User: A leucine sits beside a lysine on one strand of my target, a cupin type-2 domain-containing protein, and a 71-residue minibinder is modelled lying across it.

Target: MIEKINISEVKPKESSCGLLKELYNSENLSISHIVVLKEGEKHMHKKMEEVYYVENGEGGVVIGNKTLYIKKGDIIPIPKNTWHYLKKTGKESLEVLVITHPRYDPDDLIFENSKRKNY

Starting binder: NPALEEAISKMSQSDKETAAAILAEILDRVIQARRNGEETGFSEDEEEELEDVVAALFKSIRGGKYAKYAH

Co-folded model of the target and the binder:
Amino acid sequence: MIEKINISEVKPKESSCGLLKELYNSENLSISHIVVLKEGEKHMHKKMEEVYYVENGEGGVVIGNKTLYIKKGDIIPIPKNTWHYLKKTGKESLEVLVITHPRYDPDDLIFENSKRKNY
Amino acid sequence: NPALEEAISKMSQSDKETAAAILAEILDRVIQARRNGEETGFSEDEEEELEDVVAALFKSIRGGKYAKYAH
Repeated sequence: MIEKINISEVKPKESSCGLLKELYNSENLSISHIVVLKEGEKHMHKKMEEVYYVENGEGGVVIGNKTLYIKKGDIIPIPKNTWHYLKKTGKESLEVLVITHPRYDPDDLIFENSKRKNY
Repeated sequence: NPALEEAISKMSQSDKETAAAILAEILDRVIQARRNGEETGFSEDEEEELEDVVAALFKSIRGGKYAKYAH
């Protein structure tokens, strides 16, 4: 069954990156929409690779030790095993499509200085 | 904003989640209107305040979730 959705029909929810809308989810890939409010939490994935597409606004992506300026139209691949986070720098909403392969798995998120676990 | 953080700190986790859900939907509609060149019903300062409140609620909600799993 083929279904079309419009992003305005999807309710936002809380996430470590900002306002999250889950747009598509299959075994092989996920597509989400993120509105970065200020900045996301630094994290990495061991299994998933991600691609960001900047729909609106401007900001930065911190990947490892590098910071890249990003703006509308930019495409940024995020490899596995790479610390990263997004940050907003302009007044316009920083809106990013996030495509993952394979499907998004919250158990594949690893956070630095983590509230995930205490030792 | 200390006043905002103080007000949020007095809320239960359930109340924060409810408020965040409501305000996130409002913020989403504001963002969509702004992108479409439509009137938002908010001034720029009011939009920024809304973003700040939602961000603070999200941060506080995440702190509560992780504290729940800590020993």

Model: That is target L37, under the binder's third helix. Every structure here, and every gain, loss or tie, is a computational estimate rather than a measurement. Substitutions are always in the binder, and each mutant is compared with its parent, the best design so far.

User: L27 and I31 in helix 2 rest on target L19 and V35, and E51 in helix 3 pairs with target K88. What is the expected outcome of L27→R/I31→L/E51→K?

Model: Probably much weaker binding, with no reliable pose. Arginine brings charge to a hydrophobic contact and lysine faces another lysine, so either could be responsible.

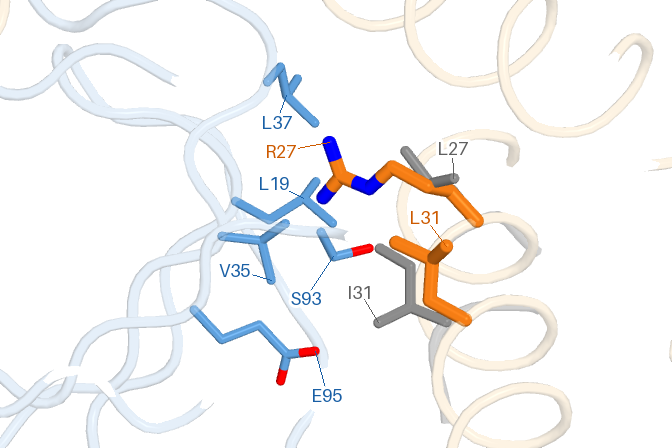
I31→L/L27→R overlaid on the parent's pose near target L19 and V35, with old side chains gray, new ones orange and target residues blue. The close-ups each come from a single predicted structure, whose polar contacts are dashed; the text follows the consensus of the predictions, so the two can differ.

User: A24 grazes target P12 and L19, R34 grazes target S93, and D52 and K65 form salt bridges with target K38 and E14. What comes of A24→P/R34→V/D52→K/K65→R?

Model: A large predicted reduction, and no trustworthy placement. Proline may disrupt helix 2, and the reversed charge at 52 may repel target K38.

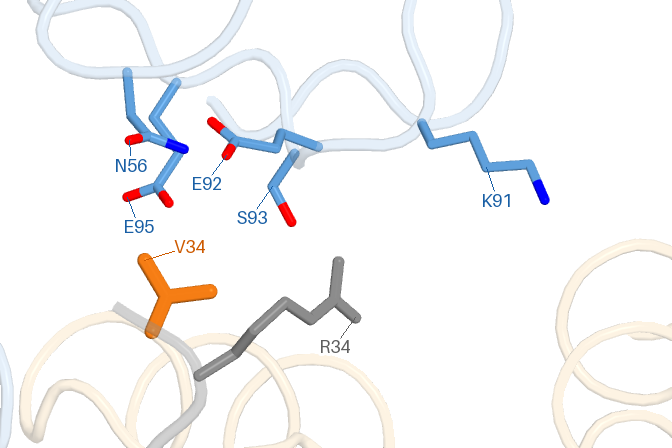
R34→V overlaid on the parent's pose near target S93 and E95.

User: F58 in helix 3 lies against target E14, G18, L19 and L37. Does F58→Y loosen the hold?

Model: No, the predicted hold is about the same, so the parent stays. Tyrosine meets the same residues, suggesting that its hydroxyl is tolerated but adds little.

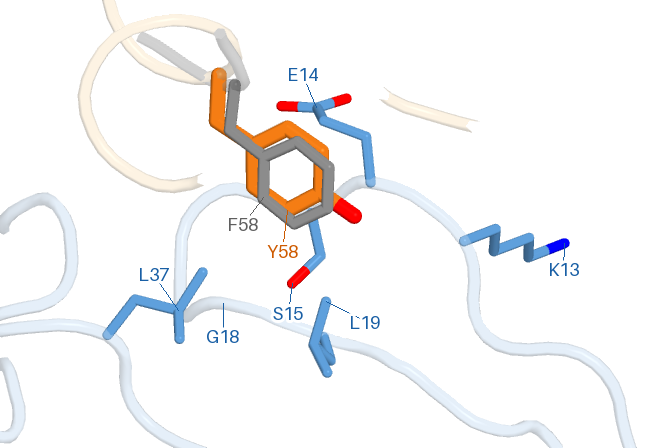
F58→Y beside target E14, G18, L19 and L37.

User: How is binding affected by R34→F, given that the arginine only brushes target S93?

Model: Very negatively, in the prediction, with no dependable pose. That faint contact doesn't explain the loss.

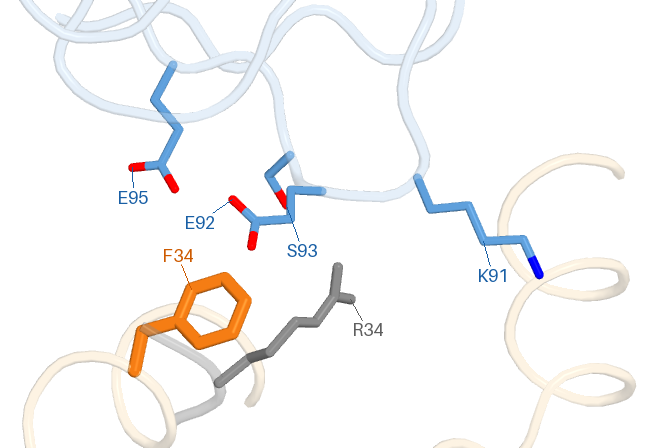
R34→F overlaid on the parent's pose near target S93 and E95.

User: I31 touches target V35, R35 pairs with target E55 and E95, and Y66 in the tail skims target E41 and F111. Does I31→E/R35→A/Y66→F lose or gain affinity?

Model: It loses much of its predicted affinity and cannot be placed reliably. A charge against valine and the removal of arginine's salt bridges are both plausible causes.

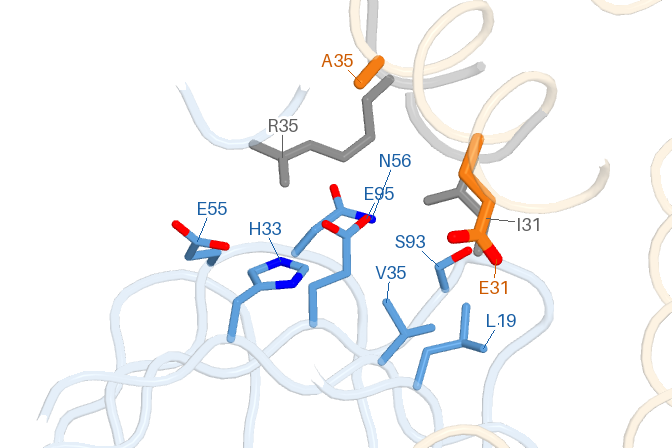
R35→A/I31→E overlaid on the parent's pose near target V35, E55 and E95.

User: What should I expect from Y66→P, replacing that same lightly touching tyrosine?

Model: Probably much better binding, making this the parent. Proline settles against target F111 and the pose shifts: binder D45 pairs with target K91, and binder E51 meets target L37 as binder F58 leaves it. Proline's restricted backbone may help position the tail.

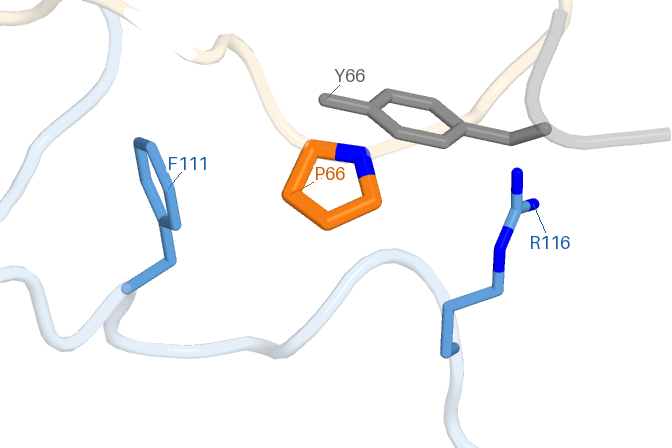
Y66→P near target F111 and R116, with the old binder overlaid on the new pose.

User: F58 now rests on target E14, G18 and L19. What's the outcome of F58→Y here?

Model: No meaningful predicted shift, and the parent stays. The ring keeps its partners, though binder K68 loses a backbone hydrogen bond to target Y104.

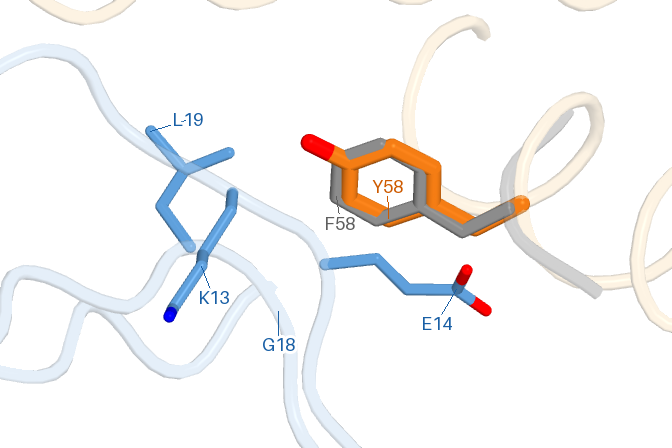
F58→Y beside target E14, G18 and L19.

User: E51 contacts target L37, K88 and S93, and V54 also touches that leucine. Y69 nestles among target K13, S15, L20, E22 and Y104. Does E51→Y/V54→R/Y69→Q weaken the hold?

Model: Yes, the modelled hold drops sharply. Y51 keeps only target L37, while R54 trades it for target E14 and G18. Q69 retains a backbone bond to target S16 but loses K13, L20 and E22. The lost salt bridge and aromatic packing may outweigh arginine's new bonds.

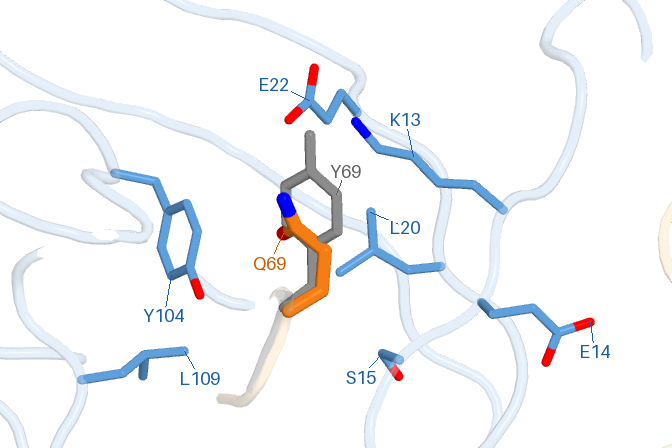
Y69→Q among target K13, S15, L20, E22 and Y104.

User: F58 has the same partners as before, R62 pairs with target E14 and E41, G63 has no stable contact, and G64 grazes target R116. How does F58→Y/R62→Q/G63→A/G64→V affect binding?

Model: Positively, by prediction, and all four carry forward. Y58 adds target L37, and Q62 hydrogen-bonds to target E14, R116 and the S15 backbone. Tyrosine alone is neutral, so the gain presumably needs the others, perhaps through glutamine's bonds or a helix steadied by replacing glycines.

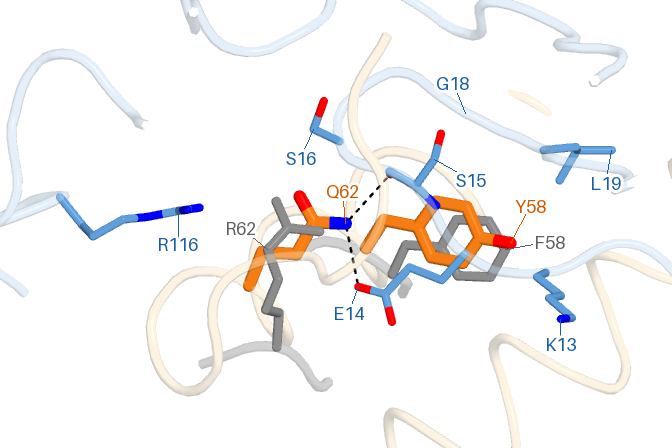
F58→Y/R62→Q near target E14, S15, G18, L19 and R116.

User: Y58 covers target E14, G18, L19 and L37. Does Y58→T gain or lose affinity?

Model: It loses predicted affinity heavily. Threonine reaches only target E14, and is apparently too small to cover the patch.

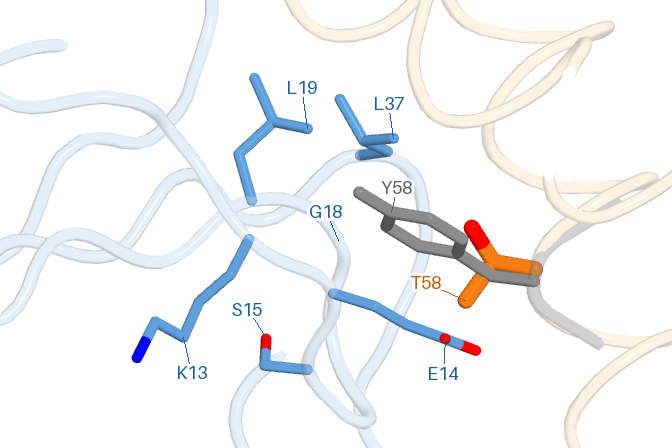
Y58→T beside target E14, G18, L19 and L37.

User: A24 skims target P12 and L19, E25 lies on target K11 and P12, and D28 and E51 pair with target K21 and K88. What is expected of A24→F/E25→S/D28→E/E51→K?

Model: Probably greatly diminished binding, without a credible pose. Lysine again faces target K88, but crowding by phenylalanine or lost packing at 25 could also contribute.

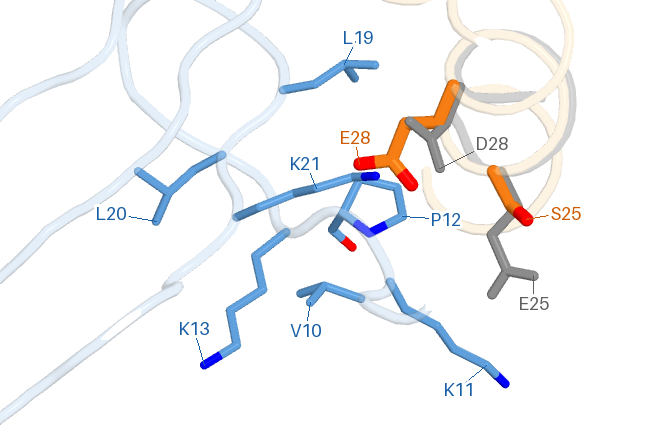
D28→E/E25→S overlaid on the parent's pose near target K11, P12 and K21.

User: D45 now lacks a steady partner, and E51 meets target L37 and K88. The terminal H71 sits among target I34, E50, V98 and Y104, hydrogen-bonding to E50 and, through its backbone, to target H43, Y52 and H84. What results from D45→E/E51→S/H71→D?

Model: A steep reduction in computed binding. E45 stays free, S51 hardly reaches target L37, and D71 merely brushes target L109. Aspartate may be repelled from the pocket by target E50, though the lost salt bridge at 51 could matter too.

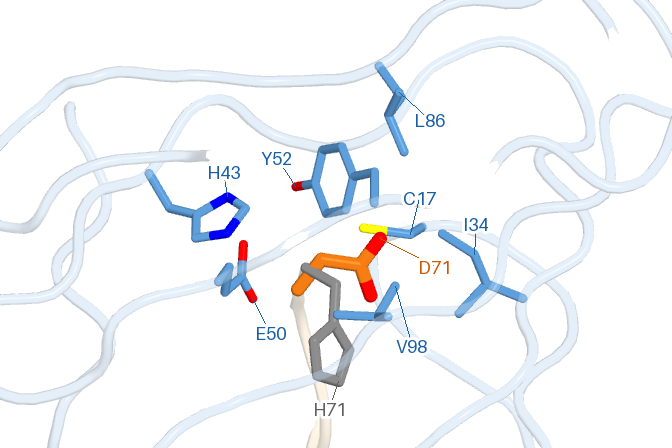
H71→D with target I34, H43, E50, Y52 and V98.

User: E48 pairs with target K91, I61 grazes target E14, A70 fits against target H43, L109 and F111, and H71 fills that pocket. Does E48→D/I61→Y/A70→W/H71→T reduce the hold?

Model: Yes, the predicted hold is far weaker. Y61 leans on target E14, but D48 loses the salt bridge, W70 moves to target S16, and T71 loses the pocket's hydrogen bonds. Tryptophan may be too bulky to let the tail seat, although its effect isn't isolated.

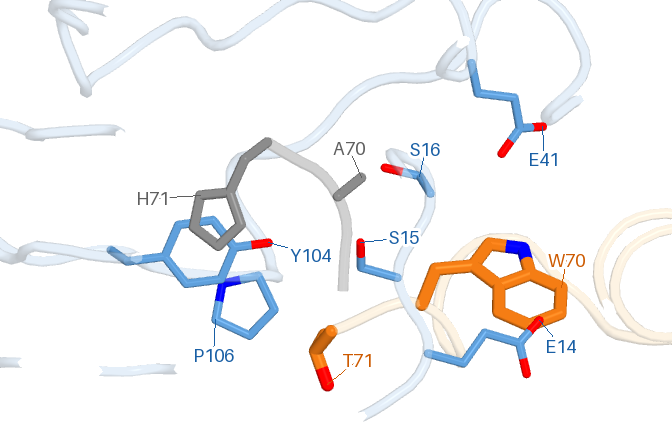
H71→T/A70→W near target S16, Y104 and P106, with the old binder overlaid on the new pose.

User: E51, A55 and Y58 all touch target L37, and the first two also meet target K88 and K38, respectively. How does binding respond to E51→Q/A55→G/Y58→N?

Model: Very negatively, as modelled. Q51 touches target L37, S93 and the K91 backbone but forms no salt bridge, while G55 and N58 scarcely reach the target. Thinner packing around the leucine is a likely cause.

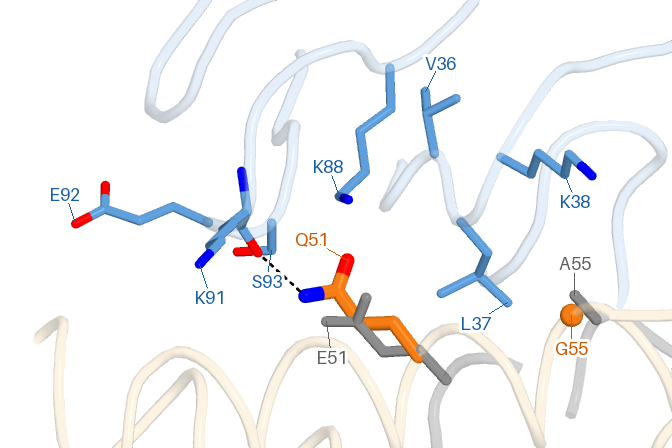
E51→Q/A55→G near target L37, K38, K88 and S93.

User: P66 rests against target F111 and R116. Does P66→A lose or gain affinity?

Model: It suffers a large predicted loss, and its placement becomes uncertain. Alanine has neither proline's rigidity nor the original tyrosine's bulk, which may leave the tail unsupported.

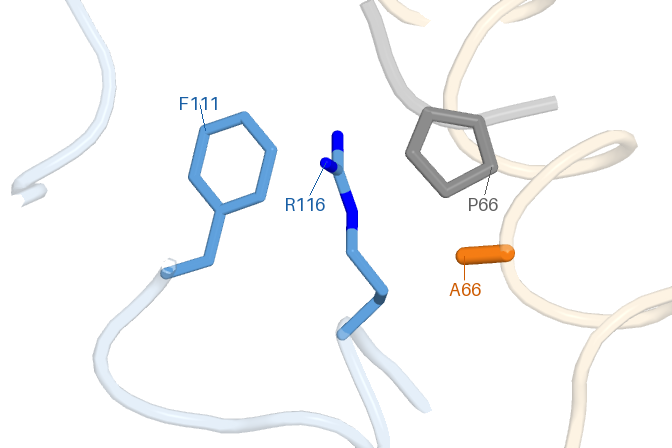
P66→A overlaid on the parent's pose near target F111 and R116.

User: D52 pairs with target K38, Y58 covers the patch around target L19, S60 has no lasting contact, and A70 tucks against target H43, L109 and F111. What is the expected outcome of D52→E/Y58→A/S60→T/A70→R?

Model: Probably far poorer binding, with no convincing pose. Losing the ring at 58 and forcing arginine into alanine's space are both suspects.

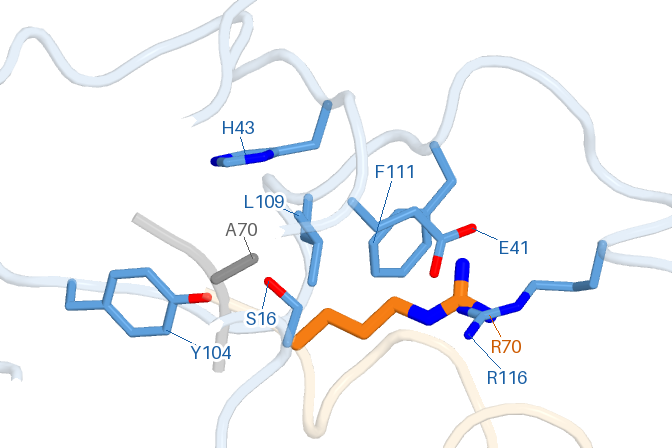
A70→R overlaid on the parent's pose near target H43, L109 and F111.

User: Q32 touches target S8, E48 pairs with target K91, and Y58 spans target E14, G18, L19 and L37. What comes of Q32→M/E48→Y/Y58→R?

Model: A large predicted reduction. M32 adds target I7, Y48 lies on target K91 without a salt bridge, and R58 keeps only target G18. Arginine seems a poor stand-in for the ring, though the lost charge pair may contribute.

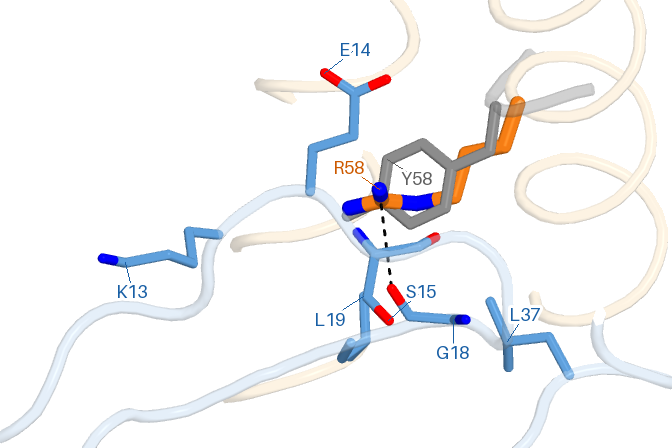
Y58→R beside target E14, G18, L19 and L37.

User: Does Y58→N alone, on that same patch, weaken the hold?

Model: Yes, the computed hold falls greatly. Like threonine, asparagine retains only target E14, suggesting that a small polar group cannot replace a broad aromatic face.

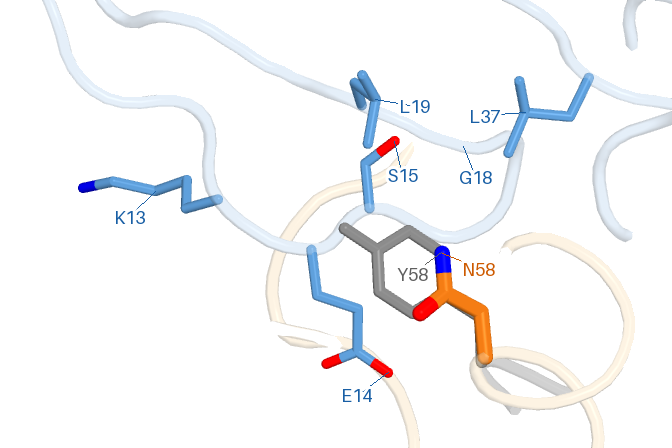
Y58→N beside target E14, G18, L19 and L37.

User: Binder S14 and E47 have no stable contacts, and A67 in the tail touches target S15 and S16. How is binding affected by S14→E/E47→Q/A67→P?

Model: Positively, in the prediction, so all three are kept. Binder E14 stays free, Q47 hydrogen-bonds to target S93, and P67 lies against target S16 and F111. Binder Y69 also gains a hydrogen bond to target K13. A stiffer tail or the new bonds may help, but the credit cannot be divided.

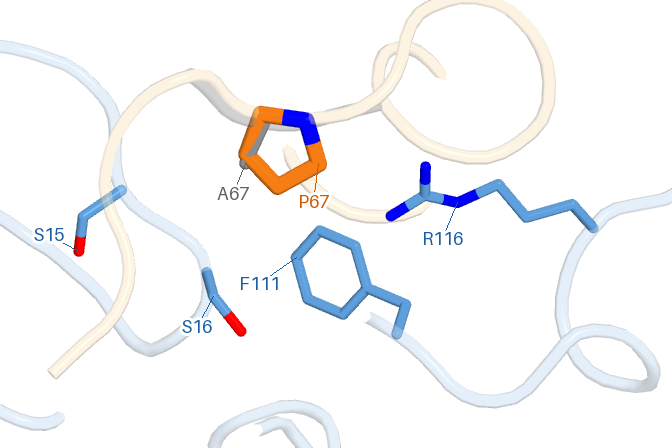
A67→P near target S15, S16, F111 and R116.

User: Which design is best overall?

Model: That last mutant, predicted to bind far better than the start. It carries S14→E/E47→Q/F58→Y/R62→Q/G63→A/G64→V/Y66→P/A67→P.

Final binder: NPALEEAISKMSQEDKETAAAILAEILDRVIQARRNGEETGFSEDEQEELEDVVAALYKSIQAVKPPKYAH

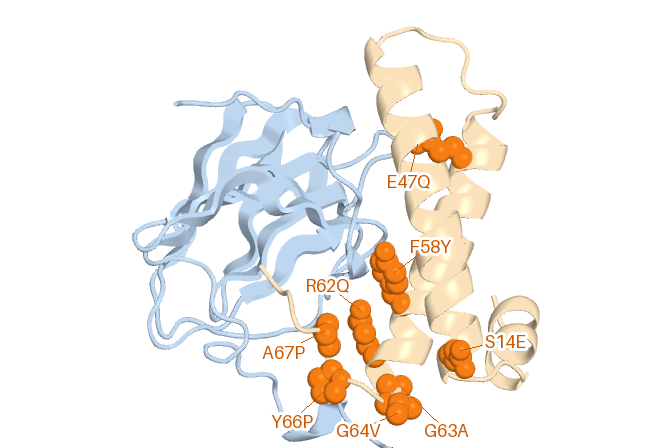
The whole final complex, with the target pale blue, the binder pale orange and side chains that differ from the start as orange spheres.

User: What does this target want from a binder?

Model: The predictions most clearly favor an aromatic ring at binder position 58, either phenylalanine or tyrosine, over target G18 and L19, and proline at 66 near target F111 and R116. Single substitutions argue against small polar residues at 58, alanine at 66 and, for unclear reasons, phenylalanine at 34.

The rest is inferred from contacts and grouped substitutions. In the binder's tail, the predictions favor proline at 67, tyrosine at 69, a small alanine at 70 and histidine at 71 beside target E50. Along the helices, they favor hydrophobic L27, I31, V54 and A55 against target L19, V35 and L37, with hydrogen-bonding glutamines at 47 and 62. Around these, binder acids at 28, 48, 51 and 52 meet target lysines, and binder R35 meets target E95. They disfavor reversing those acids' charges, putting charge into the hydrophobic contacts, or adding bulk at 70.